# Nanobody substitutions against an actinomycete regulatory protein

The target, a regulatory protein from Actinomycetes or possibly one domain of it: MRTIPVNVSAFEAWLCVMLPEPRVANPDTGELRKDRETGQTMYSVGVCAIQGRNSSVIQVTVVGEPQGLILGAPVRVSDLEATPWDRDGRSGVAWRASALAPMQAPAGGRPSSSSAASAGPGATSRGEAR

The starting nanobody (VHH): QVQLQESGGGLVQAGGSLRLSCAASGRTLGINSNGWYRQAPGKERELVATILIVGLTHYADSVRGRFTIARDNAKNTVYLQMNSLNPEDTAVYYCNALQIYLRRNKVNLYWGQGTQVTVSS

Modelled complex:
């Protein structure tokens, strides 16, 4: 199976467009797909990649549940790989990353109001409350 | 079918301020986030700021503390307040709208035509 590393930095943004969902191994029983090495549940996340006037939506698999992703928000994508597949006249691409995290995740040196603002009731989705 | 119209660009001296507007019309239901991007001559376009429908915001490091993104839901309009401008902020500024229909697994991305901001020293 051929795996192709993706140059994530060549894209202008990566946005979360579907929140993490556990991958199902058996839809009849609800059995979840596990990573063989770690035993952790595998999750699928929808992300939109932006480059120029173009965009692509892909489903990215990660091991373990990504934390802090918010619909529509920028995402930090680590070690993205594409694995093309072809089966029974159908084809597609499997996307995997080592991690998906909020772009605002701590990177050292941003201690203050940004964190507090995120912790506030971001549920004040009402634009009138300015 | 969303149309975006930017306004508010122009020429300003360093240290000055401008406020950009991005008015949305058409089928605006399902717009989940808006963003401002900019492209300086000879450079790739970069993300400047994002605002989610729930009010959460994100800023590029180069503009944090100087620029503020805000949304007026009643007017379907997104604003970028740009303060303490410097010549490196000179660029064409583009707004966008990310429309997400979760049940239909459909994502649309719409762009405005851009507005020029020129900061003189």
């Amino acid at each position: 199976m051929r795996t192709i590393p993706v140059n994530v930095s060549a894209f202008e943004a990566w946005l979360c467009v579907m929140l993490p969902e556990p991958r199902v191994a058996n839809p009849d029983t609800g059995e979840l797909r596990k990573d063989r090495e770690t035993g952790q549940t595998m999750y699928s996340v929808g992300v939109c990649a932006i480059q120029g006037r173009n965009s692509s939506v892909i489903q990215v698999t990660v091991v373990g549940e990504p934390q802090g992703l918010i619909l529509g928000a920028p995402v930090r994508v680590s070690d993205l790989e594409a694995t093309p597949w072809d089966r029974d006249g159908r084809s597609g691409v499997a996307w995997r990353a080592s991690a998906l995290a909020p772009m605002q995740a701590p990177a050292g040196g941003r201690p203050s109001s940004s964190s507090a603002a995120s912790a506030g009731p971001g549920a004040t989705s009402r634009g009138e409350a300015r | 079918q969303v149309q975006l119209q930017e306004s508010g660009g122009g020429l300003v001296q360093a240290g000055g301020s401008l406020r950009l507007s991005c008015a949305a019309s058409g089928r605006t239901l399902g717009i989940n986030s808006n963003g401002w991007y900019r492209q300086a001559p000879g450079k790739e376009r970069e993300l400047v700021a994002t605002i989610l429908i729930v009010g959460l915001t994100h800023y590029a490091d180069s503009v944090r503390g100087r620029f503020t993104i805000a949304r007026d839901n009643a007017k379907n309009t997104v604003y970028l307040q740009m303060n303490s401008l410097n010549p490196e902020d000179t660029a064409v500024y583009y707004c966008n709208a990310l429309q997400i229909y979760l049940r239909r697994n459909k994502v649309n991305l719409y762009w405005g035509q851009g507005t020029q901001v020129t900061v003189s020293s």

Both chains are numbered sequentially, without an antibody numbering scheme. The site combines a largely hydrophobic strand surface, including target L15, V17 and I50, with a loop running from I70 to P74. The binder's CDR3 covers the strands, CDR1 and CDR2 meet the loop, and framework R45 forms a salt bridge with target E12.

All structures and binding outcomes here are computed, not measured. Each mutant is made from and compared with the reference, the best design so far.

## L102->P

Binder L102, in CDR3, rests against target L71. For L102->P, the predicted consequence is better binding, and this mutant becomes the reference. Proline only grazes L71, and binder N105 loses target M18, so contacts do not explain the gain. Proline may stiffen CDR3 in a useful shape.

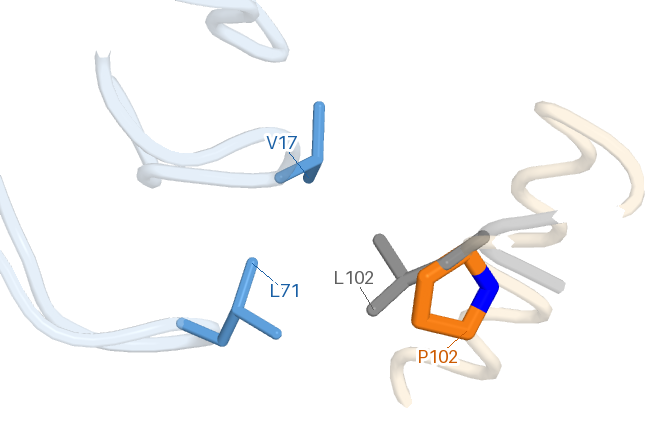
L102->P beside target V17 and L71, with the old side chain gray, the new one orange and target residues blue. Throughout, dashed lines are the polar contacts of just the one model drawn; the description keeps to bonds found in a majority of the models.

## H58->L and L109->I

H58 in CDR2 touches target P74 and M103, while L109 in CDR3 touches I50. With both substitutions, the binder is predicted to bind less tightly. I109 keeps I50, but L58 reaches only P74. Binder R64 gains a hydrogen bond to target Q104, while N32 loses L71 and G72. Losing the ring at 58 may contribute, though the substitutions are not separated.

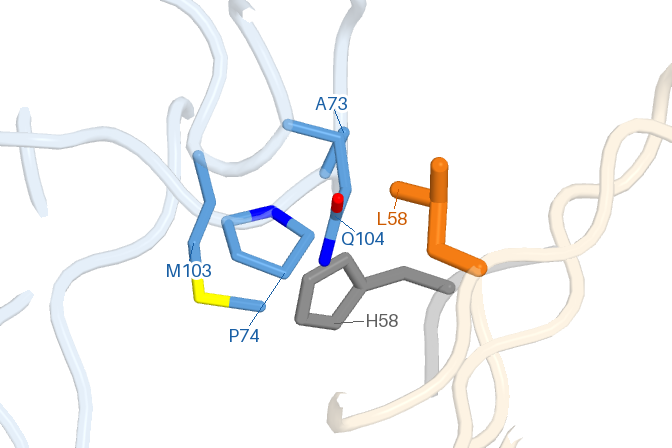
H58->L with target A73, P74, M103 and Q104.

## N32->S and P102->I

N32 in CDR1 touches target L71 and hydrogen-bonds to the G72 backbone; P102 grazes L71. When N32->S and P102->I enter the reference, predicted binding is greatly weakened. I102 lies against L71, but S32 holds no lasting contact. The cost could come from the detached CDR1 residue, a looser CDR3, or both.

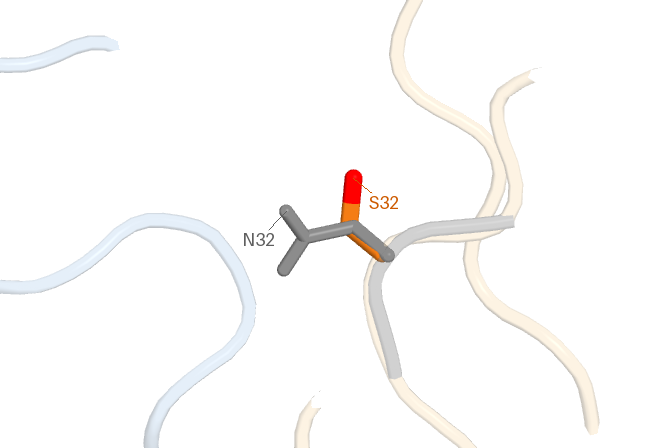
N32->S, with the old binder laid onto the new pose and no target residue close enough to draw.

## L52->N and H58->F

L52 in CDR2 covers target I70, G72 and A73, and H58 meets P74 and M103. The computed result of this pair is improved binding, and both substitutions join the reference. N52 hydrogen-bonds to the L71 backbone and still touches G72, while F58 keeps both partners. Binder L56 now reaches target I70 and L109 reaches S55, though L98 loses G72. An amide plausibly suits the loop's exposed backbone, and a phenyl ring the nonpolar proline and methionine, but neither can be credited alone.

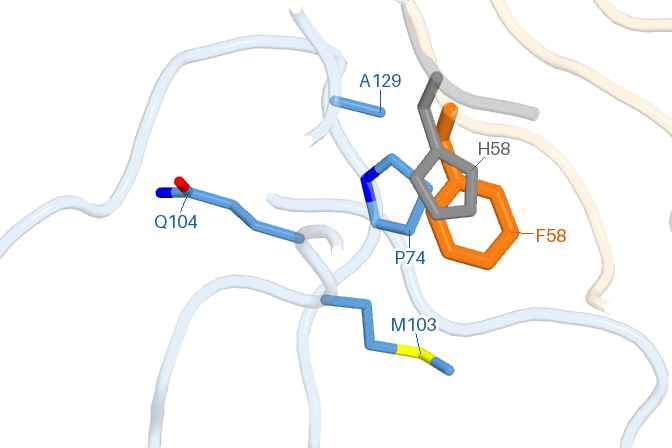
H58->F with target P74, M103, Q104 and A129.

## S33->V and F58->K

S33 in CDR1 sits against target G72 and hydrogen-bonds to its backbone; F58 covers P74 and M103. With S33->V and F58->K, the binder is expected to bind far less tightly. No reliable pose emerges, so new contacts are unknown. Valine removes a hydroxyl and lysine brings charge to a nonpolar patch, and either could be responsible.

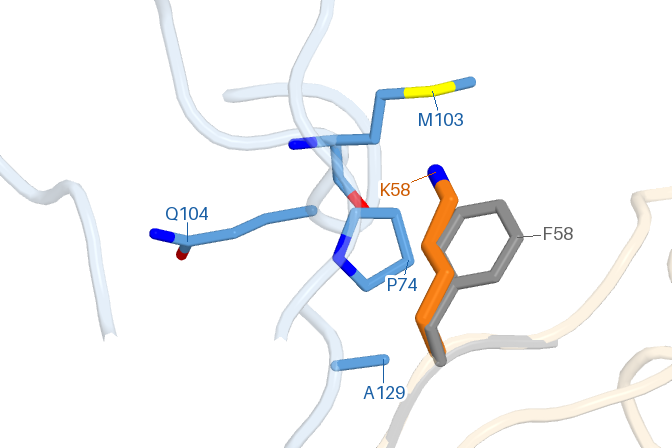
F58->K, laid onto the earlier design's pose, with target P74, M103, Q104 and A129.

## S33->Y and P102->R

S33 bonds to target G72, and P102 lightly touches L71. When they become tyrosine and arginine, modelled binding falls sharply. Y33 touches L15 and G72 without the hydrogen bond, and R102 finds no stable partner. The pose moves, separating binder N32 from target L71 and L98 from V17. Tyrosine may be too large here, though the lost proline could also matter.

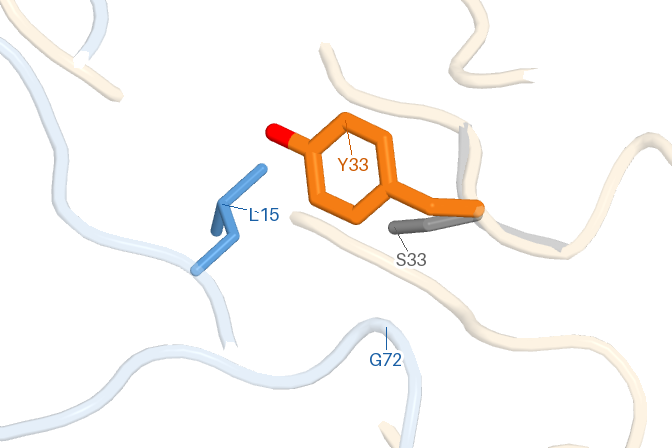
S33->Y with target L15 and G72, the old binder laid onto the new pose.

## L98->F

L98 in CDR3 lies on target L15 and V17. The predicted effect of L98->F is worse binding. The ring adds C48 and I50, but the binder shifts, and its N32, Y37 and L109 lose target L71, E12 and S55, respectively. The extra bulk seems to gain local contact at the expense of the overall fit.

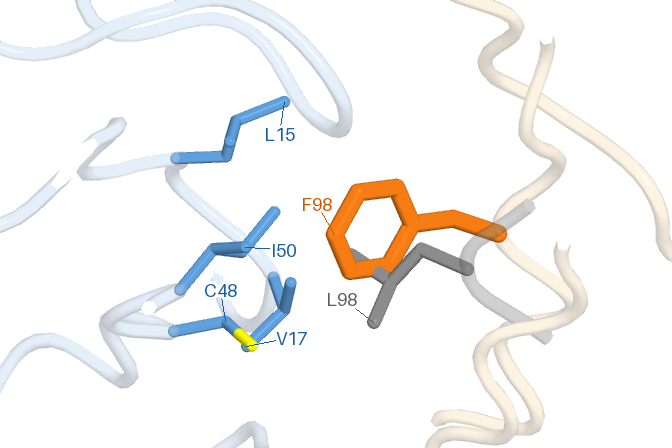
L98->F with target L15, V17, C48 and I50.

## N52->I and L109->F

N52 bonds to the target L71 backbone and touches G72; L109 meets I50 and S55. With N52->I and L109->F, the binder is predicted to bind much less tightly. I52 covers I70, G72 and A73 without a hydrogen bond, and F109 adds C48. In the altered pose, binder L47 gains target A13, F58 trades M103 for A73, and L56 loses I70. Added nonpolar contact apparently fails to offset the lost bond and displacement.

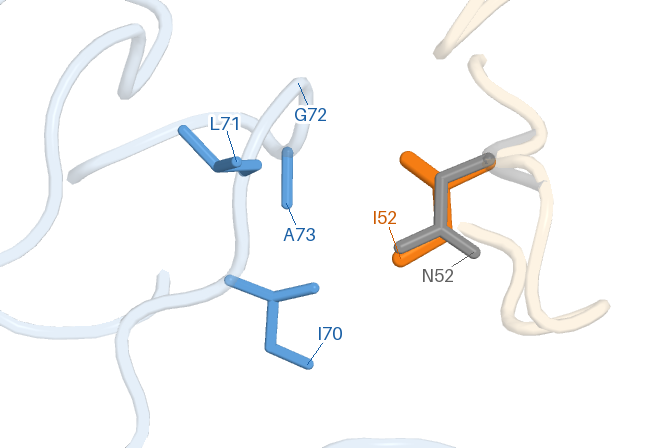
N52->I with target I70, L71, G72 and A73, the old binder laid onto the new pose.

## S33->A and L109->F

S33 bonds to target G72, while L109 contacts I50 and S55. When these substitutions enter the reference, computed binding weakens. A33 touches G72 without bonding, and F109 exchanges I50 for C48. Binder N32 also loses target L71, and L98 loses V17. Alanine adds no bulk, so the missing hydroxyl or the larger residue at 109 is the likelier cause.

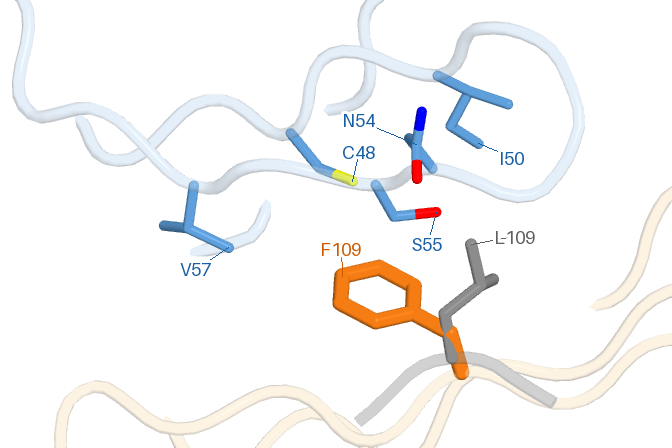
L109->F with target C48, I50, N54, S55 and V57.

## N52->I and L56->K

N52 bonds to target L71, and its CDR2 neighbor L56 rests on I70. Here the predicted consequence is far worse binding. I52 touches only I70, and K56 makes no persistent contact. The binder moves, with F58 losing target M103 and L109 losing S55. Both mutants containing I52 fare badly, which suggests the amide matters, although each carries a second substitution.

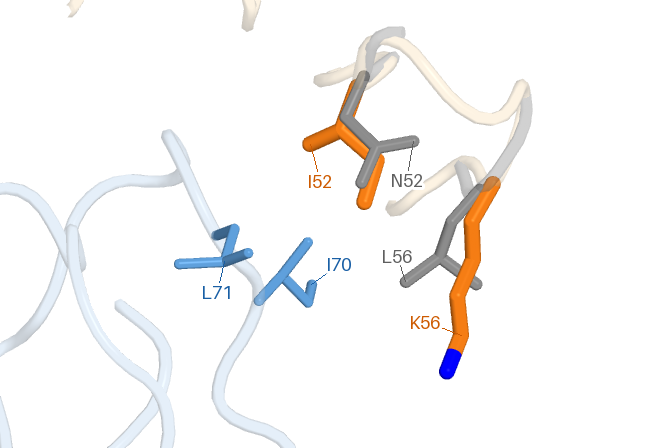
N52->I and L56->K with target I70 and L71, the old binder laid onto the new pose.

## N32->G and P102->E

N32 touches target L71, which P102 just brushes. With N32->G and P102->E, the binder is expected to bind less tightly. E102 meets M18 and L71 and hydrogen-bonds to the L19 backbone, but G32 has no regular partner, and binder L98 leaves target V17 as the pose changes. Adding glycine and removing proline may leave both loops too flexible.

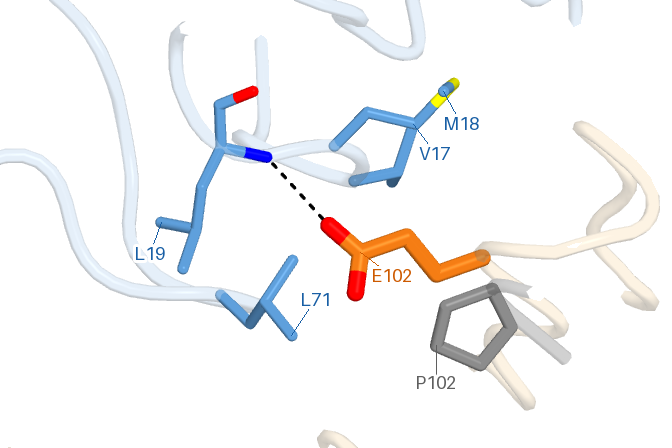
P102->E with target V17, M18, L19 and L71.

## F58->D

F58 spans target P74 and M103. When F58->D alone is introduced, predicted binding drops steeply. D58 retains only P74, and the binder repositions. A short, charged side chain probably cannot cover this nonpolar patch and is costly to strip of water.

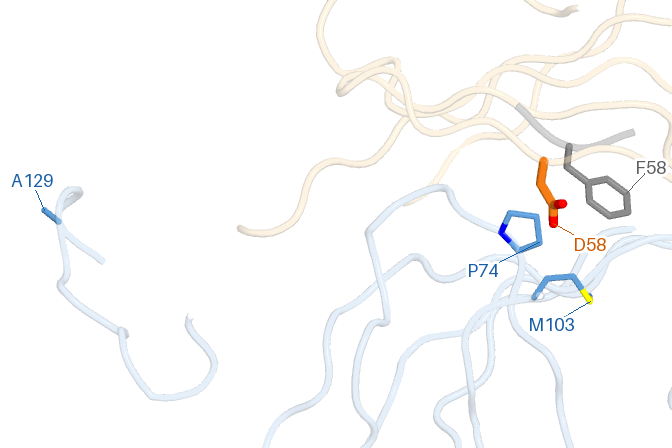
F58->D with target P74, M103 and A129.

## N32->I and S33->L

These CDR1 neighbors touch target L71 and G72, respectively. The computed result of making both hydrophobic is much worse binding. No dependable pose is found, leaving the cause uncertain. As with V33, Y33 and A33, however, the serine hydroxyl that bonds to target G72 is gone.

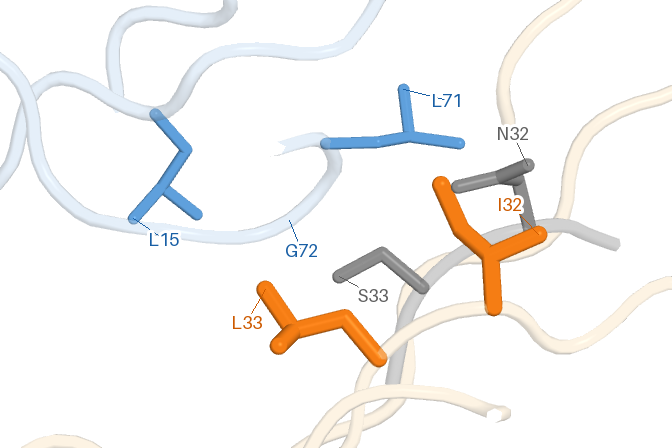
N32->I and S33->L with target L15, L71 and G72.

## N32->H and F58->L

N32 meets target L71, and F58 meets P74 and M103. With N32->H and F58->L, the binder is modelled to bind less tightly. Both new residues keep those partners, but the pose shifts and binder L56 loses target I70. The contacts explain little, although this second setback with L58 fits a preference for an aromatic ring.

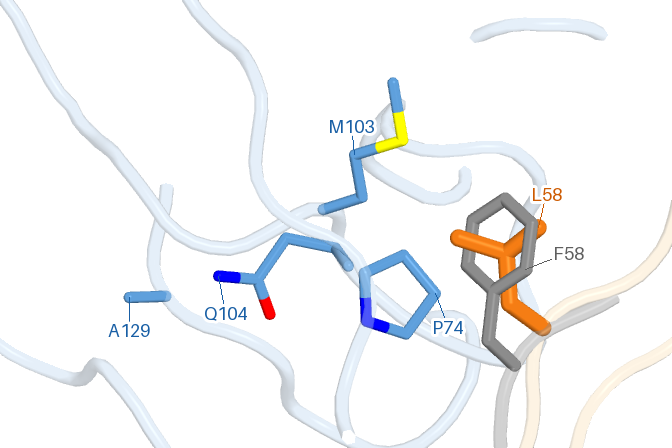
F58->L with target P74, M103, Q104 and A129.

## T57->R and P102->V

T57 in CDR2 has no consistent target contact, and P102 skims target L71. When T57->R and P102->V enter the reference, predicted binding is essentially unchanged, and neither is kept. R57 also lacks a steady partner, and V102 skims L71 much as proline does. Proline therefore seems replaceable, and a compact side chain may matter more than rigidity.

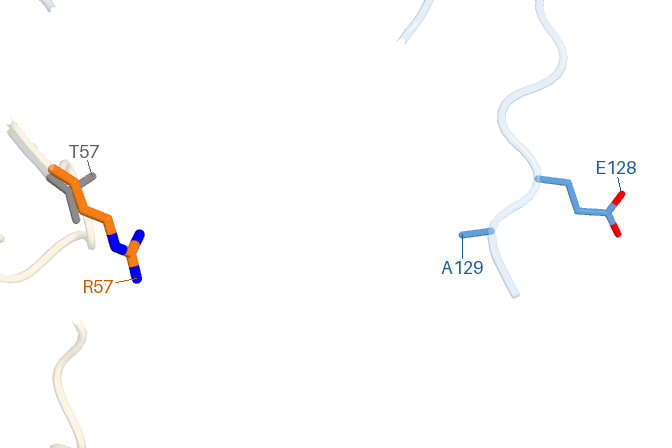
T57->R with target E128 and A129.

## N32->D and N105->R

N32 touches target L71, and N105 in CDR3 touches M18 in the current reference. For this pair, the predicted consequence is better binding, and the mutant becomes the reference. D32 forms a salt bridge with target R130, while R105 keeps M18 and adds Q59. The pose shifts, taking binder L98 off target L15 and V17. The charge pairing and arginine's longer reach may outweigh that loss, but their shares are unknown.

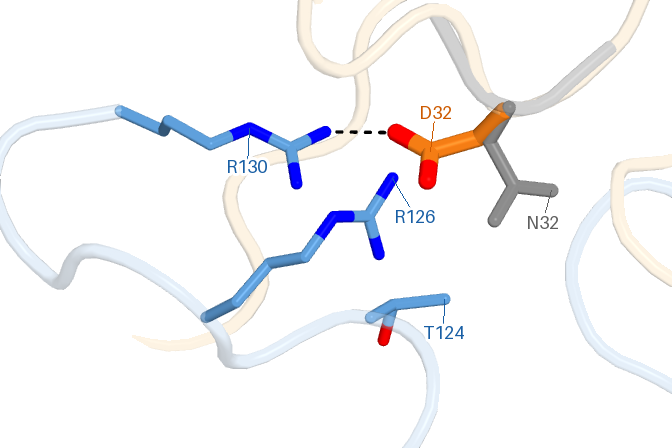
N32->D with target T124, R126 and R130, the old binder laid onto the new pose.

## The resulting design

The best design carries N32->D, L52->N, H58->F, L102->P and N105->R. Its predicted binding is far better than that of the start, and its interface is modelled with confidence.

Its sequence: QVQLQESGGGLVQAGGSLRLSCAASGRTLGIDSNGWYRQAPGKERELVATINIVGLTFYADSVRGRFTIARDNAKNTVYLQMNSLNPEDTAVYYCNALQIYPRRRKVNLYWGQGTQVTVSS

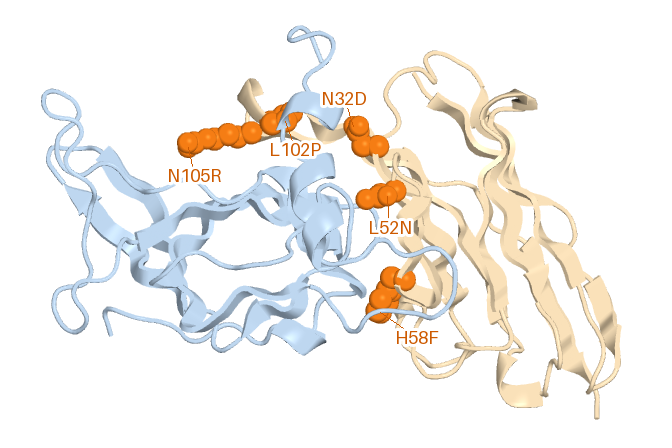
The final complex, with the target pale blue, the binder pale orange and side chains that differ from the start as orange spheres.

## What this target wants from a binder

The predictions favor small polar side chains facing the target loop's backbone, with binder S33 bonding to G72 and N52 to L71. Beside them, they favor nonpolar cover: L56 on target I70 and aromatic F58 on P74 and M103.

On the strands, binder I100, V107, L109 and W111 cover target V17, V57 and I50, while framework Y37 and R45 engage E12. Of these, only 109 is varied, and no mutant there beats leucine. A compact residue suits binder 102. Acidic D32 and long, basic R105 are favored as a pair, though D32's partner R130 ends a glycine- and serine-rich target tail that may be mobile.

The predictions argue against charge at binder 58, replacing S33 or N52 with hydrophobic residues, and enlarging 98 or 109 to phenylalanine. Only F58->D and L98->F isolate such a penalty; the other warnings rest on paired substitutions. Extra local contact is not enough when it disturbs the fit elsewhere.